# Recognition of GloC by a helical minibinder

GloC is a bacterial hydroxyacylglutathione hydrolase. The site considered here consists mostly of loops, mixing aromatic side chains and prolines with charged groups and exposed backbone.

Target sequence: MQVKKFTFNPFQENTFILFDDTKECLIVDAGCYFPEEFVQLKKFIEENDLVPQKLISTHSHLDHVFGNHIVTKELKLQLGIHPEDEQTLKMLKTTADLYQVPNVFESPEPDFYFEHGDTIKFGKSELEVRFVPGHAPGHVVFVDHKDSLVINGDCLFAGSIGRTDLPGGDHATLLKSIQEQLFTLPDEYVVYCGHGPETTVGDEKRTNPFF

Starting binder, 94 residues: MRRKTRAERLFERNAEEQFREIRPLLEKIFSEEELEELREALRGTAFLGAMNPRAFRRYQRLLAKAVKALDPEEERRLFELGRKYADKDFAEAR

Here is the predicted structure of the unmutated complex.
Amino acid sequence: MQVKKFTFNPFQENTFILFDDTKECLIVDAGCYFPEEFVQLKKFIEENDLVPQKLISTHSHLDHVFGNHIVTKELKLQLGIHPEDEQTLKMLKTTADLYQVPNVFESPEPDFYFEHGDTIKFGKSELEVRFVPGHAPGHVVFVDHKDSLVINGDCLFAGSIGRTDLPGGDHATLLKSIQEQLFTLPDEYVVYCGHGPETTVGDEKRTNPFF
Amino acid sequence: MRRKTRAERLFERNAEEQFREIRPLLEKIFSEEELEELREALRGTAFLGAMNPRAFRRYQRLLAKAVKALDPEEERRLFELGRKYADKDFAEAR
Repeated sequence: MQVKKFTFNPFQENTFILFDDTKECLIVDAGCYFPEEFVQLKKFIEENDLVPQKLISTHSHLDHVFGNHIVTKELKLQLGIHPEDEQTLKMLKTTADLYQVPNVFESPEPDFYFEHGDTIKFGKSELEVRFVPGHAPGHVVFVDHKDSLVINGDCLFAGSIGRTDLPGGDHATLLKSIQEQLFTLPDEYVVYCGHGPETTVGDEKRTNPFF
Repeated sequence: MRRKTRAERLFERNAEEQFREIRPLLEKIFSEEELEELREALRGTAFLGAMNPRAFRRYQRLLAKAVKALDPEEERRLFELGRKYADKDFAEAR
């Protein structure tokens, strides 16, 4: 599979399109916020003749779900999350008001759920879902073993880890999740992060200051 | 420059209280300049951190330095205090 990254919204959140040679694709963490950002996403889909299948989230912090309403409506997609992520998704408007982020639209309710150990399929590709709480209570990662990559959200970063001081966060839990679910992947796996650049499992095992 | 809201003043007060509680853990590790940088980073992340990725990255860099120097009990205490003040912010801003 191929990974297209877009960096959206004032939080510089990474939205991903995952696609293969069948042209089927998944959209991960719809962070489009400014009107031109959805236009960019739609233009990439159209120019590459991609066929979106579903919208899925690593977790539902506001910056990862700003665009849920427009992506699901305009592309006619079902939304999937982990069941433990539902409270975070429901807090979207409350959190936006707290941080004084204007022009935030409610997310649609999820249409389907996935849990640890589930497989999400599109085209000839498949993703293993792994549950990795600590940054958010319903946080998951999506692992592609065929191409040795993981869509990690805000669990692990190049040289850092996700914050754990938001509601439902816990530092010890996040460290455990990374050690059990990410650092058990082969070293060559590329980690695509919810913010910032890619890294690898091997690099972070060797150099991440939190381990 | 606009007037600060009640929520902004609350978050800034809680960030100052958090800094006062974490300072004893870090003053043996950080210079006075670094302590002031941390204090300002905490204030920047307390209210507009979600809108200010540079302030958040600065806070995370300082936190990574602290974690490398603290023993496990001190590290746990640092993050317990972070969670305490985050919970206080959300409870009081409601």

Initially, the binder's helix 3 runs from target Q12 past R163 to P209 and F210, while helix 4 follows the target from D165 to H171. A binder loop meets target P10, F11 and Q100. All structures and changes in binding are computed, not measured. Each variant is built on, and compared with, the best design so far, called the parent.

## 1. L48→P + A86→G

One would expect this variant to bind more tightly than the parent. In the binder's loop, P48 rests against target Y99, which leucine only grazed. In helix 4, G86 largely withdraws from target D165 and binder R83 packs there, perhaps using the vacated space. Neither mutation is tested alone, and both are carried forward.

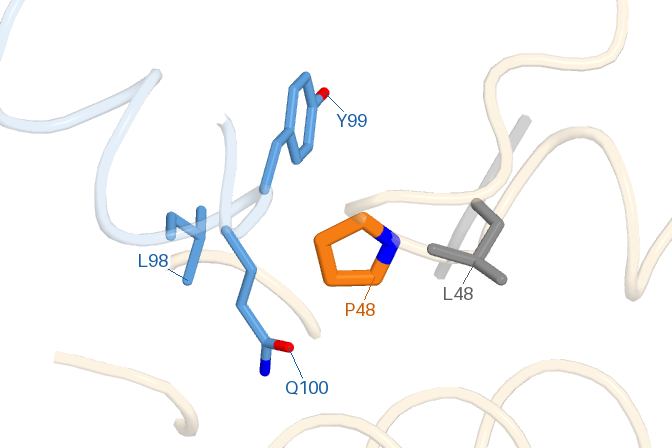
L48→P, with the old side chain gray, the new one orange, and target L98, Y99 and Q100 blue. Each close-up shows one of several predicted models, with close polar atoms joined by dashes; the text follows the consensus of the predictions, so the two can differ.

## 2. P53→N + R57→E + V67→T

Against the parent, these mutations are predicted to make a far poorer binder. In the parent's helix 3, P53 meets target Q12, R57 brushes it, and V67 lies against target F210. The variant cannot be placed reliably, so lost nonpolar packing is only a possible cause. The parent stays.

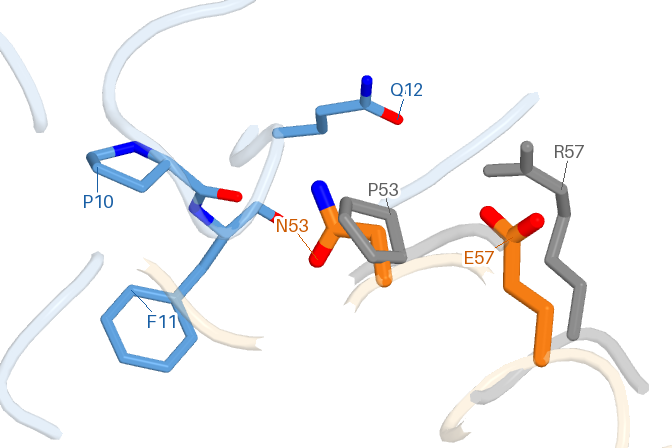
P53→N + R57→E overlaid on the parent's pose, near target P10, F11 and Q12.

## 3. E75→D + R83→E

With these helix 4 mutations, the binder's predicted hold loosens greatly. In the parent, E75 hydrogen-bonds to target H171, while R83 bonds to the backbone of target G169 and lies against D165. No dependable pose emerges, but aspartate may fall short of the histidine, and glutamate may repel target D165. Neither is kept.

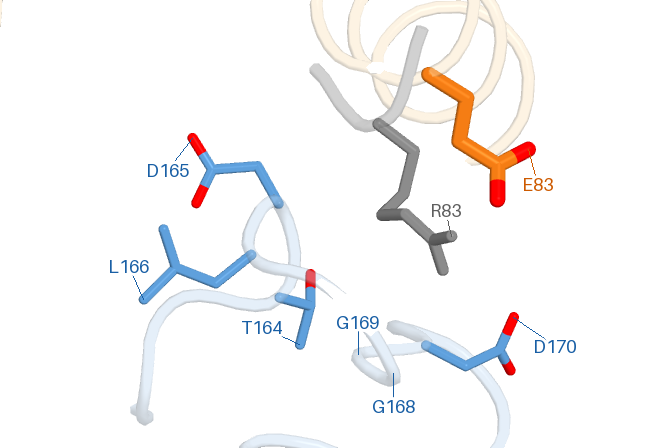
R83→E overlaid on the parent's pose, near target D165, G169 and D170.

## 4. P53→F + K68→S + E75→A

For this variant, predicted binding goes down sharply. The parent's P53, K68 and E75 engage target Q12, P209 and H171, respectively. Adding bulk at the first while shortening the others could disturb both helices 3 and 4, though the variant's placement is uncertain. It is set aside.

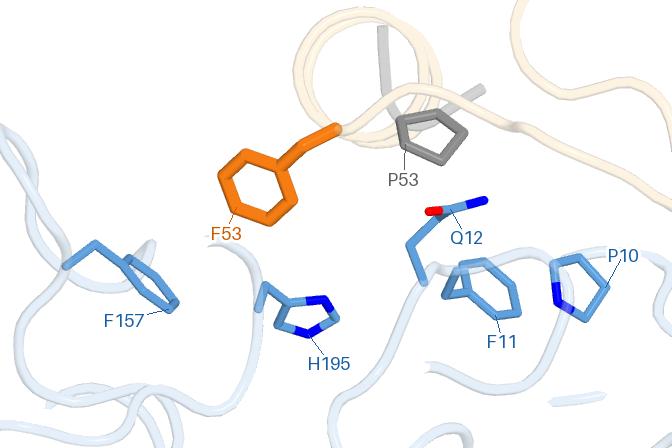
P53→F beside target F11, Q12 and F157.

## 5. M51→L + Y59→R + F90→I

This variant would be expected to bind far more tightly than the parent. In helix 3, Y59 had no lasting partner, whereas R59 forms a salt bridge with target D165 and lies along target R163 despite their like charges. Binder F56 also gains target F157.

The other mutations shed contacts: L51 keeps target F11 but loses P10 and V101, and I90 in helix 4 keeps target P167 but loses L98. The salt bridge is a plausible source of the gain, although it is not isolated. All three enter the parent.

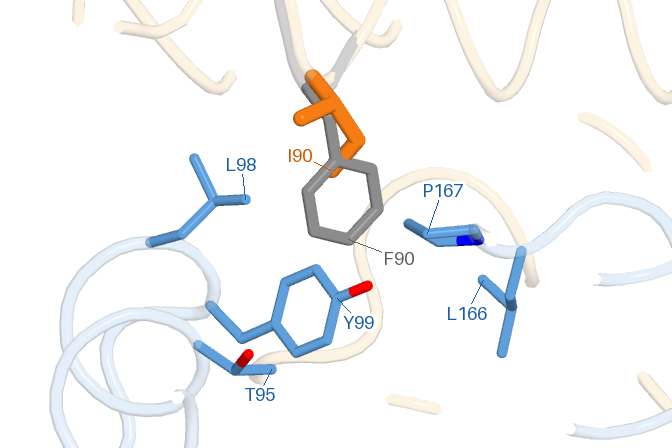
F90→I beside target L98, Y99 and P167.

## 6. L51→H + A64→V

Relative to the parent, this pair is predicted to leave a much poorer binder. H51 still meets target F11, and V64 in helix 3 still meets target P209 and F210. Elsewhere, binder L63, E75 and R83 lose packing against target F210, H171 and D165, respectively, although R83 gains a salt bridge to target D170. Valine's bulk may displace the helices, or histidine may be too polar for its neighbor. Both are dropped.

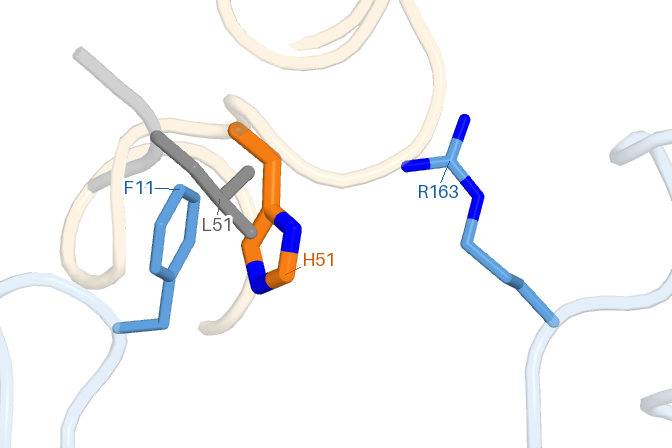
L51→H beside target F11 and R163.

## 7. F56→W + K68→W

With these tryptophans in helix 3, the modelled grip weakens greatly. The parent's F56 sits against target F157 and R163, and its K68 against target P209. The larger rings may not fit, but there is no trustworthy pose to confirm this. The parent is retained.

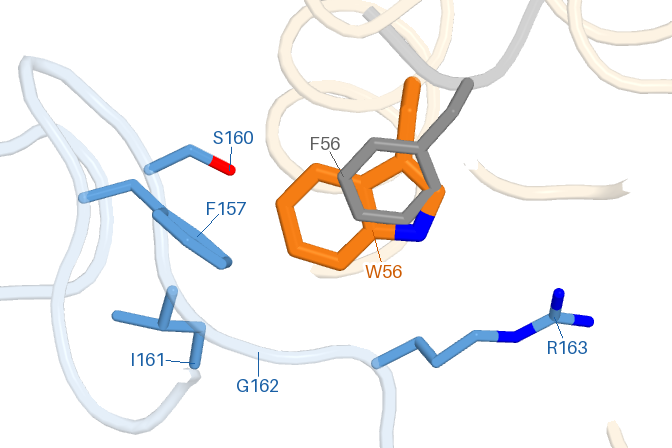
F56→W beside target F157, I161 and R163.

## 8. P48→L + G49→A

For this loop pair, predicted binding stays about level. L48 gives up proline's contact with target Y99, position 49 remains without a steady partner, and binder R83 picks up target T164. The proline thus seems dispensable, unless alanine compensates for its loss. The parent keeps P48 and G49.

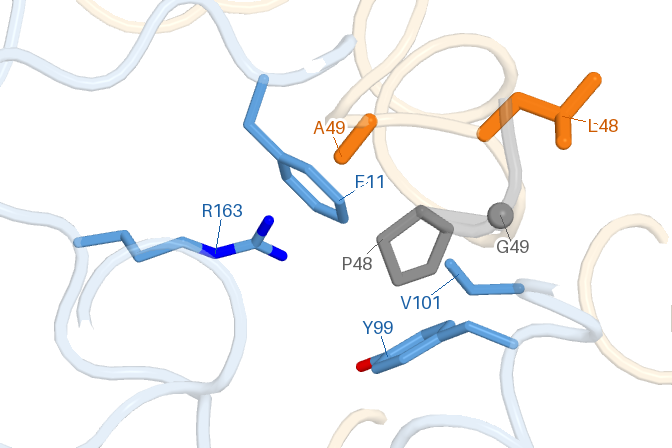
P48→L + G49→A beside target F11, Y99 and V101.

## 9. Q60→D + R83→Y

One would expect much weaker binding from this variant than from the parent. Binder Q60, in helix 3, and R83 hydrogen-bond to the target backbone at I161 and G169, respectively. Aspartate is shorter than glutamine and lacks its donor group, while tyrosine lacks arginine's flexibility. Both bonds may fail, though the pose is unresolved. Neither mutation is adopted.

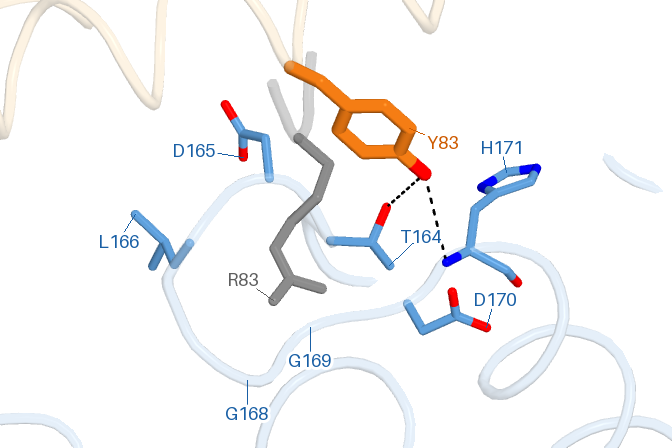
R83→Y beside target D165, G169 and H171.

## 10. F79→Y + R94→L

Set against the parent, this variant is predicted to be a far poorer binder. The parent's F79, in helix 4, leans on target H171, while its terminal R94 only skims target M91. Burying a new hydroxyl could be costly, but without a credible pose the cause remains open. The parent stands.

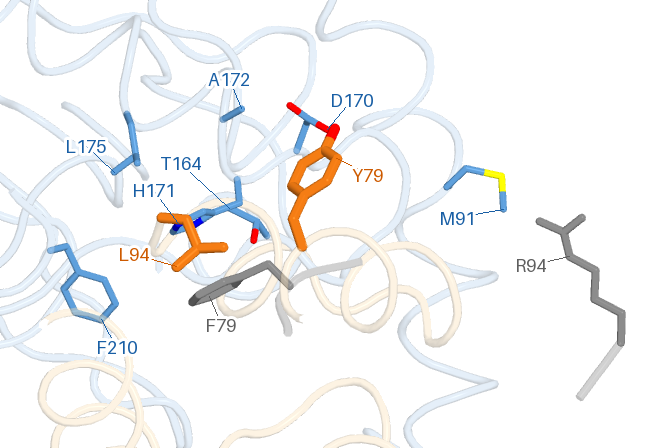
F79→Y + R94→L overlaid on the parent's pose, near target M91, H171 and F210.

## 11. P53→W + F56→W + Q60→I

With these helix 3 mutations, the computed hold slackens severely. Isoleucine cannot reproduce Q60's hydrogen bond to target I161, and the tryptophans may crowd target Q12, F157 and R163, where P53 and F56 sat. No clear binding arrangement is found, and the variant is discarded.

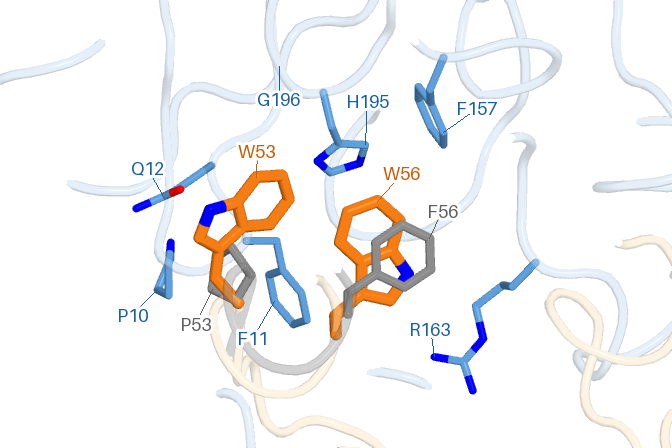
P53→W + F56→W overlaid on the parent's pose, near target Q12, F157 and R163.

## 12. K68→Q + F79→L

For this pair, expected binding falls steeply. Glutamine offers target P209 less hydrocarbon than lysine does, and leucine offers target H171 no aromatic face. Either loss could matter, but the variant's position on the target is too uncertain to tell. The parent is unchanged.

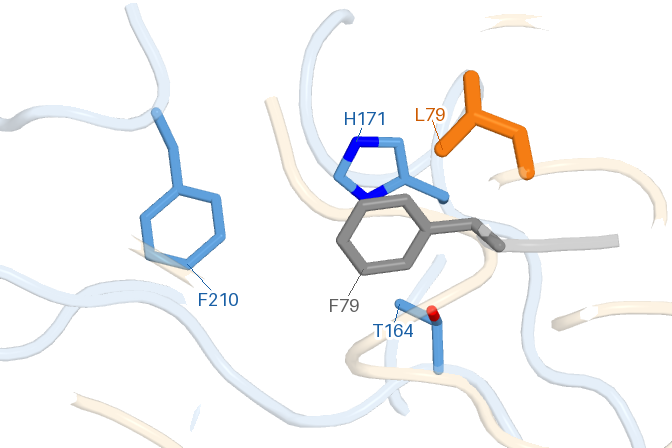
F79→L overlaid on the parent's pose, near target T164, H171 and F210.

## 13. R59→N + G86→I

Compared with the parent, this variant is expected to bind far more weakly. N59 loses both the salt bridge to target D165 and the packing along R163. I86 presses on target D165 and L166, where glycine hardly reached. The result fits an important role for R59, although bulk at 86 may also hurt. Neither mutation is kept.

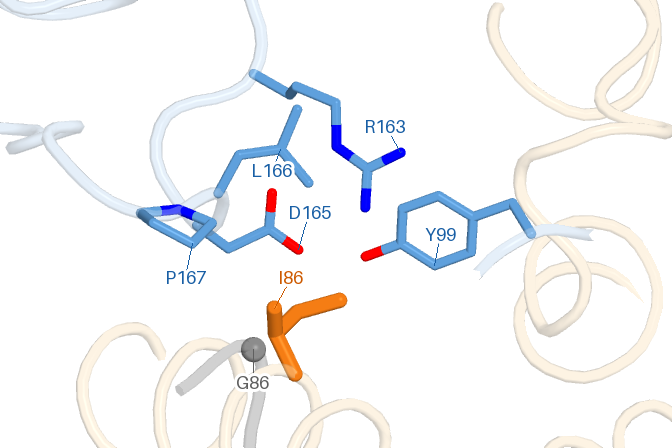
G86→I beside target D165, L166 and P167.

## 14. T5→S + L51→F

Against the parent, these mutations are predicted to yield a better binder. Near the binder's N terminus, S5 preserves threonine's hydrogen bond and packing with target Q100. F51 spreads across target P10, F11 and Q12, where leucine met only F11, making the broad ring the likelier contributor. Both are carried forward.

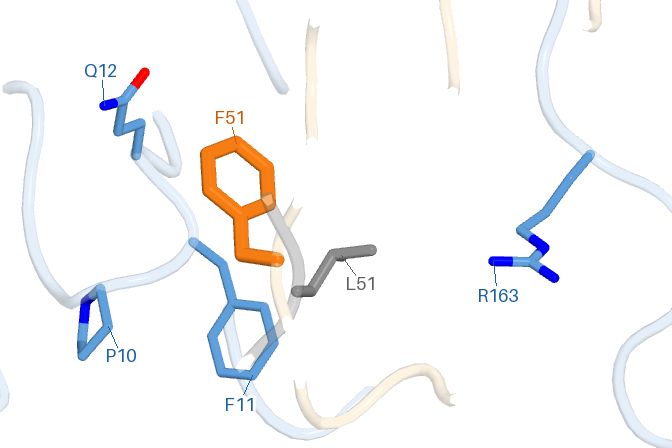
L51→F beside target P10, F11 and Q12.

## 15. P48→L + F51→G

With this loop pair, the predicted hold loosens. L48 retains target Y99 and adds F11, but G51 makes only glancing contact with target P10 and F11 and loses Q12. Since L48 is tolerated in variant 8, removing the ring is the more probable cause. The parent stays.

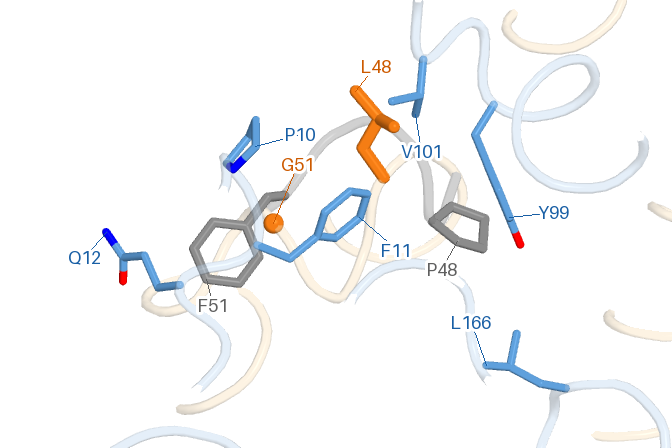
P48→L + F51→G beside target P10, F11, Q12 and Y99.

## 16. A64→S + K68→H

For this variant, computed binding drops sharply. The binder adopts a different pose: positions 64 and 68 leave the target's P209–F210 patch and merely brush target Y99 and D165, respectively. A hydroxyl and a polar ring may suit that nonpolar patch less well than a methyl and lysine's long stem. Neither is adopted.

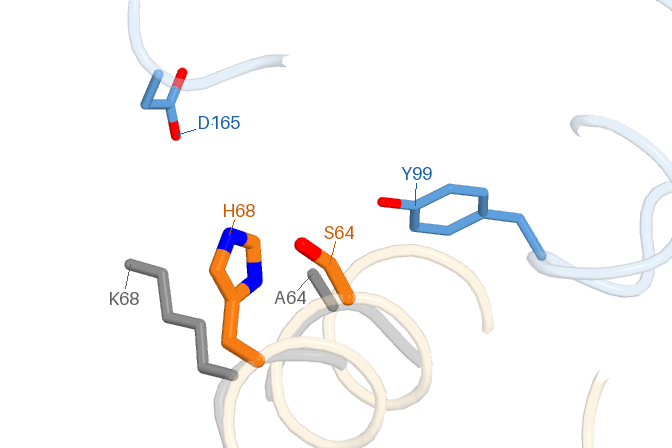
A64→S + K68→H near target Y99 and D165, with the parent overlaid on the new pose.

## The resulting design

Variant 14 is the best overall and is predicted to bind far better than the starting design, with a confidently modelled interface. It carries T5→S + L48→P + M51→F + Y59→R + A86→G + F90→I.

Final sequence: MRRKSRAERLFERNAEEQFREIRPLLEKIFSEEELEELREALRGTAFPGAFNPRAFRRRQRLLAKAVKALDPEEERRLFELGRKYGDKDIAEAR

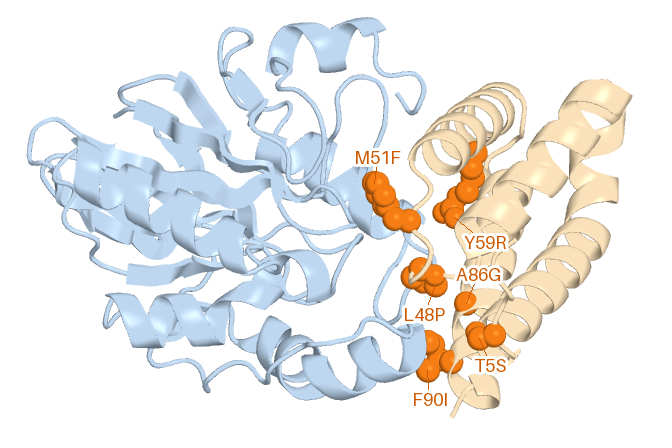
The final complex, with the target pale blue, the binder pale orange, and side chains that differ from the start as orange spheres.

## What GloC asks of a binder

Because every variant combines mutations, preferences at single positions are inferences. Along the target's I161–H171 stretch, the predictions favor long polar side chains: binder R59 for the salt bridge to target D165, binder Q60 and R83 for hydrogen bonds to the target backbone, and binder E75 for target H171.

Around these, they favor well-fitted nonpolar contacts. Binder F51 covers target P10–Q12, binder F56 meets target F157 and R163, and binder F79 meets target H171. The binder's L63, small A64, V67 and long K68 cover target P209 and F210. Binder position 86 appears best kept small, while 48 accepts proline or leucine and 5 serine or threonine.

The predictions disfavor combinations that shorten the polar anchors or reverse their charge, replace binder P53, put tryptophan in helix 3, alter A64, K68 or F79, or leave position 51 without a hydrophobic side chain.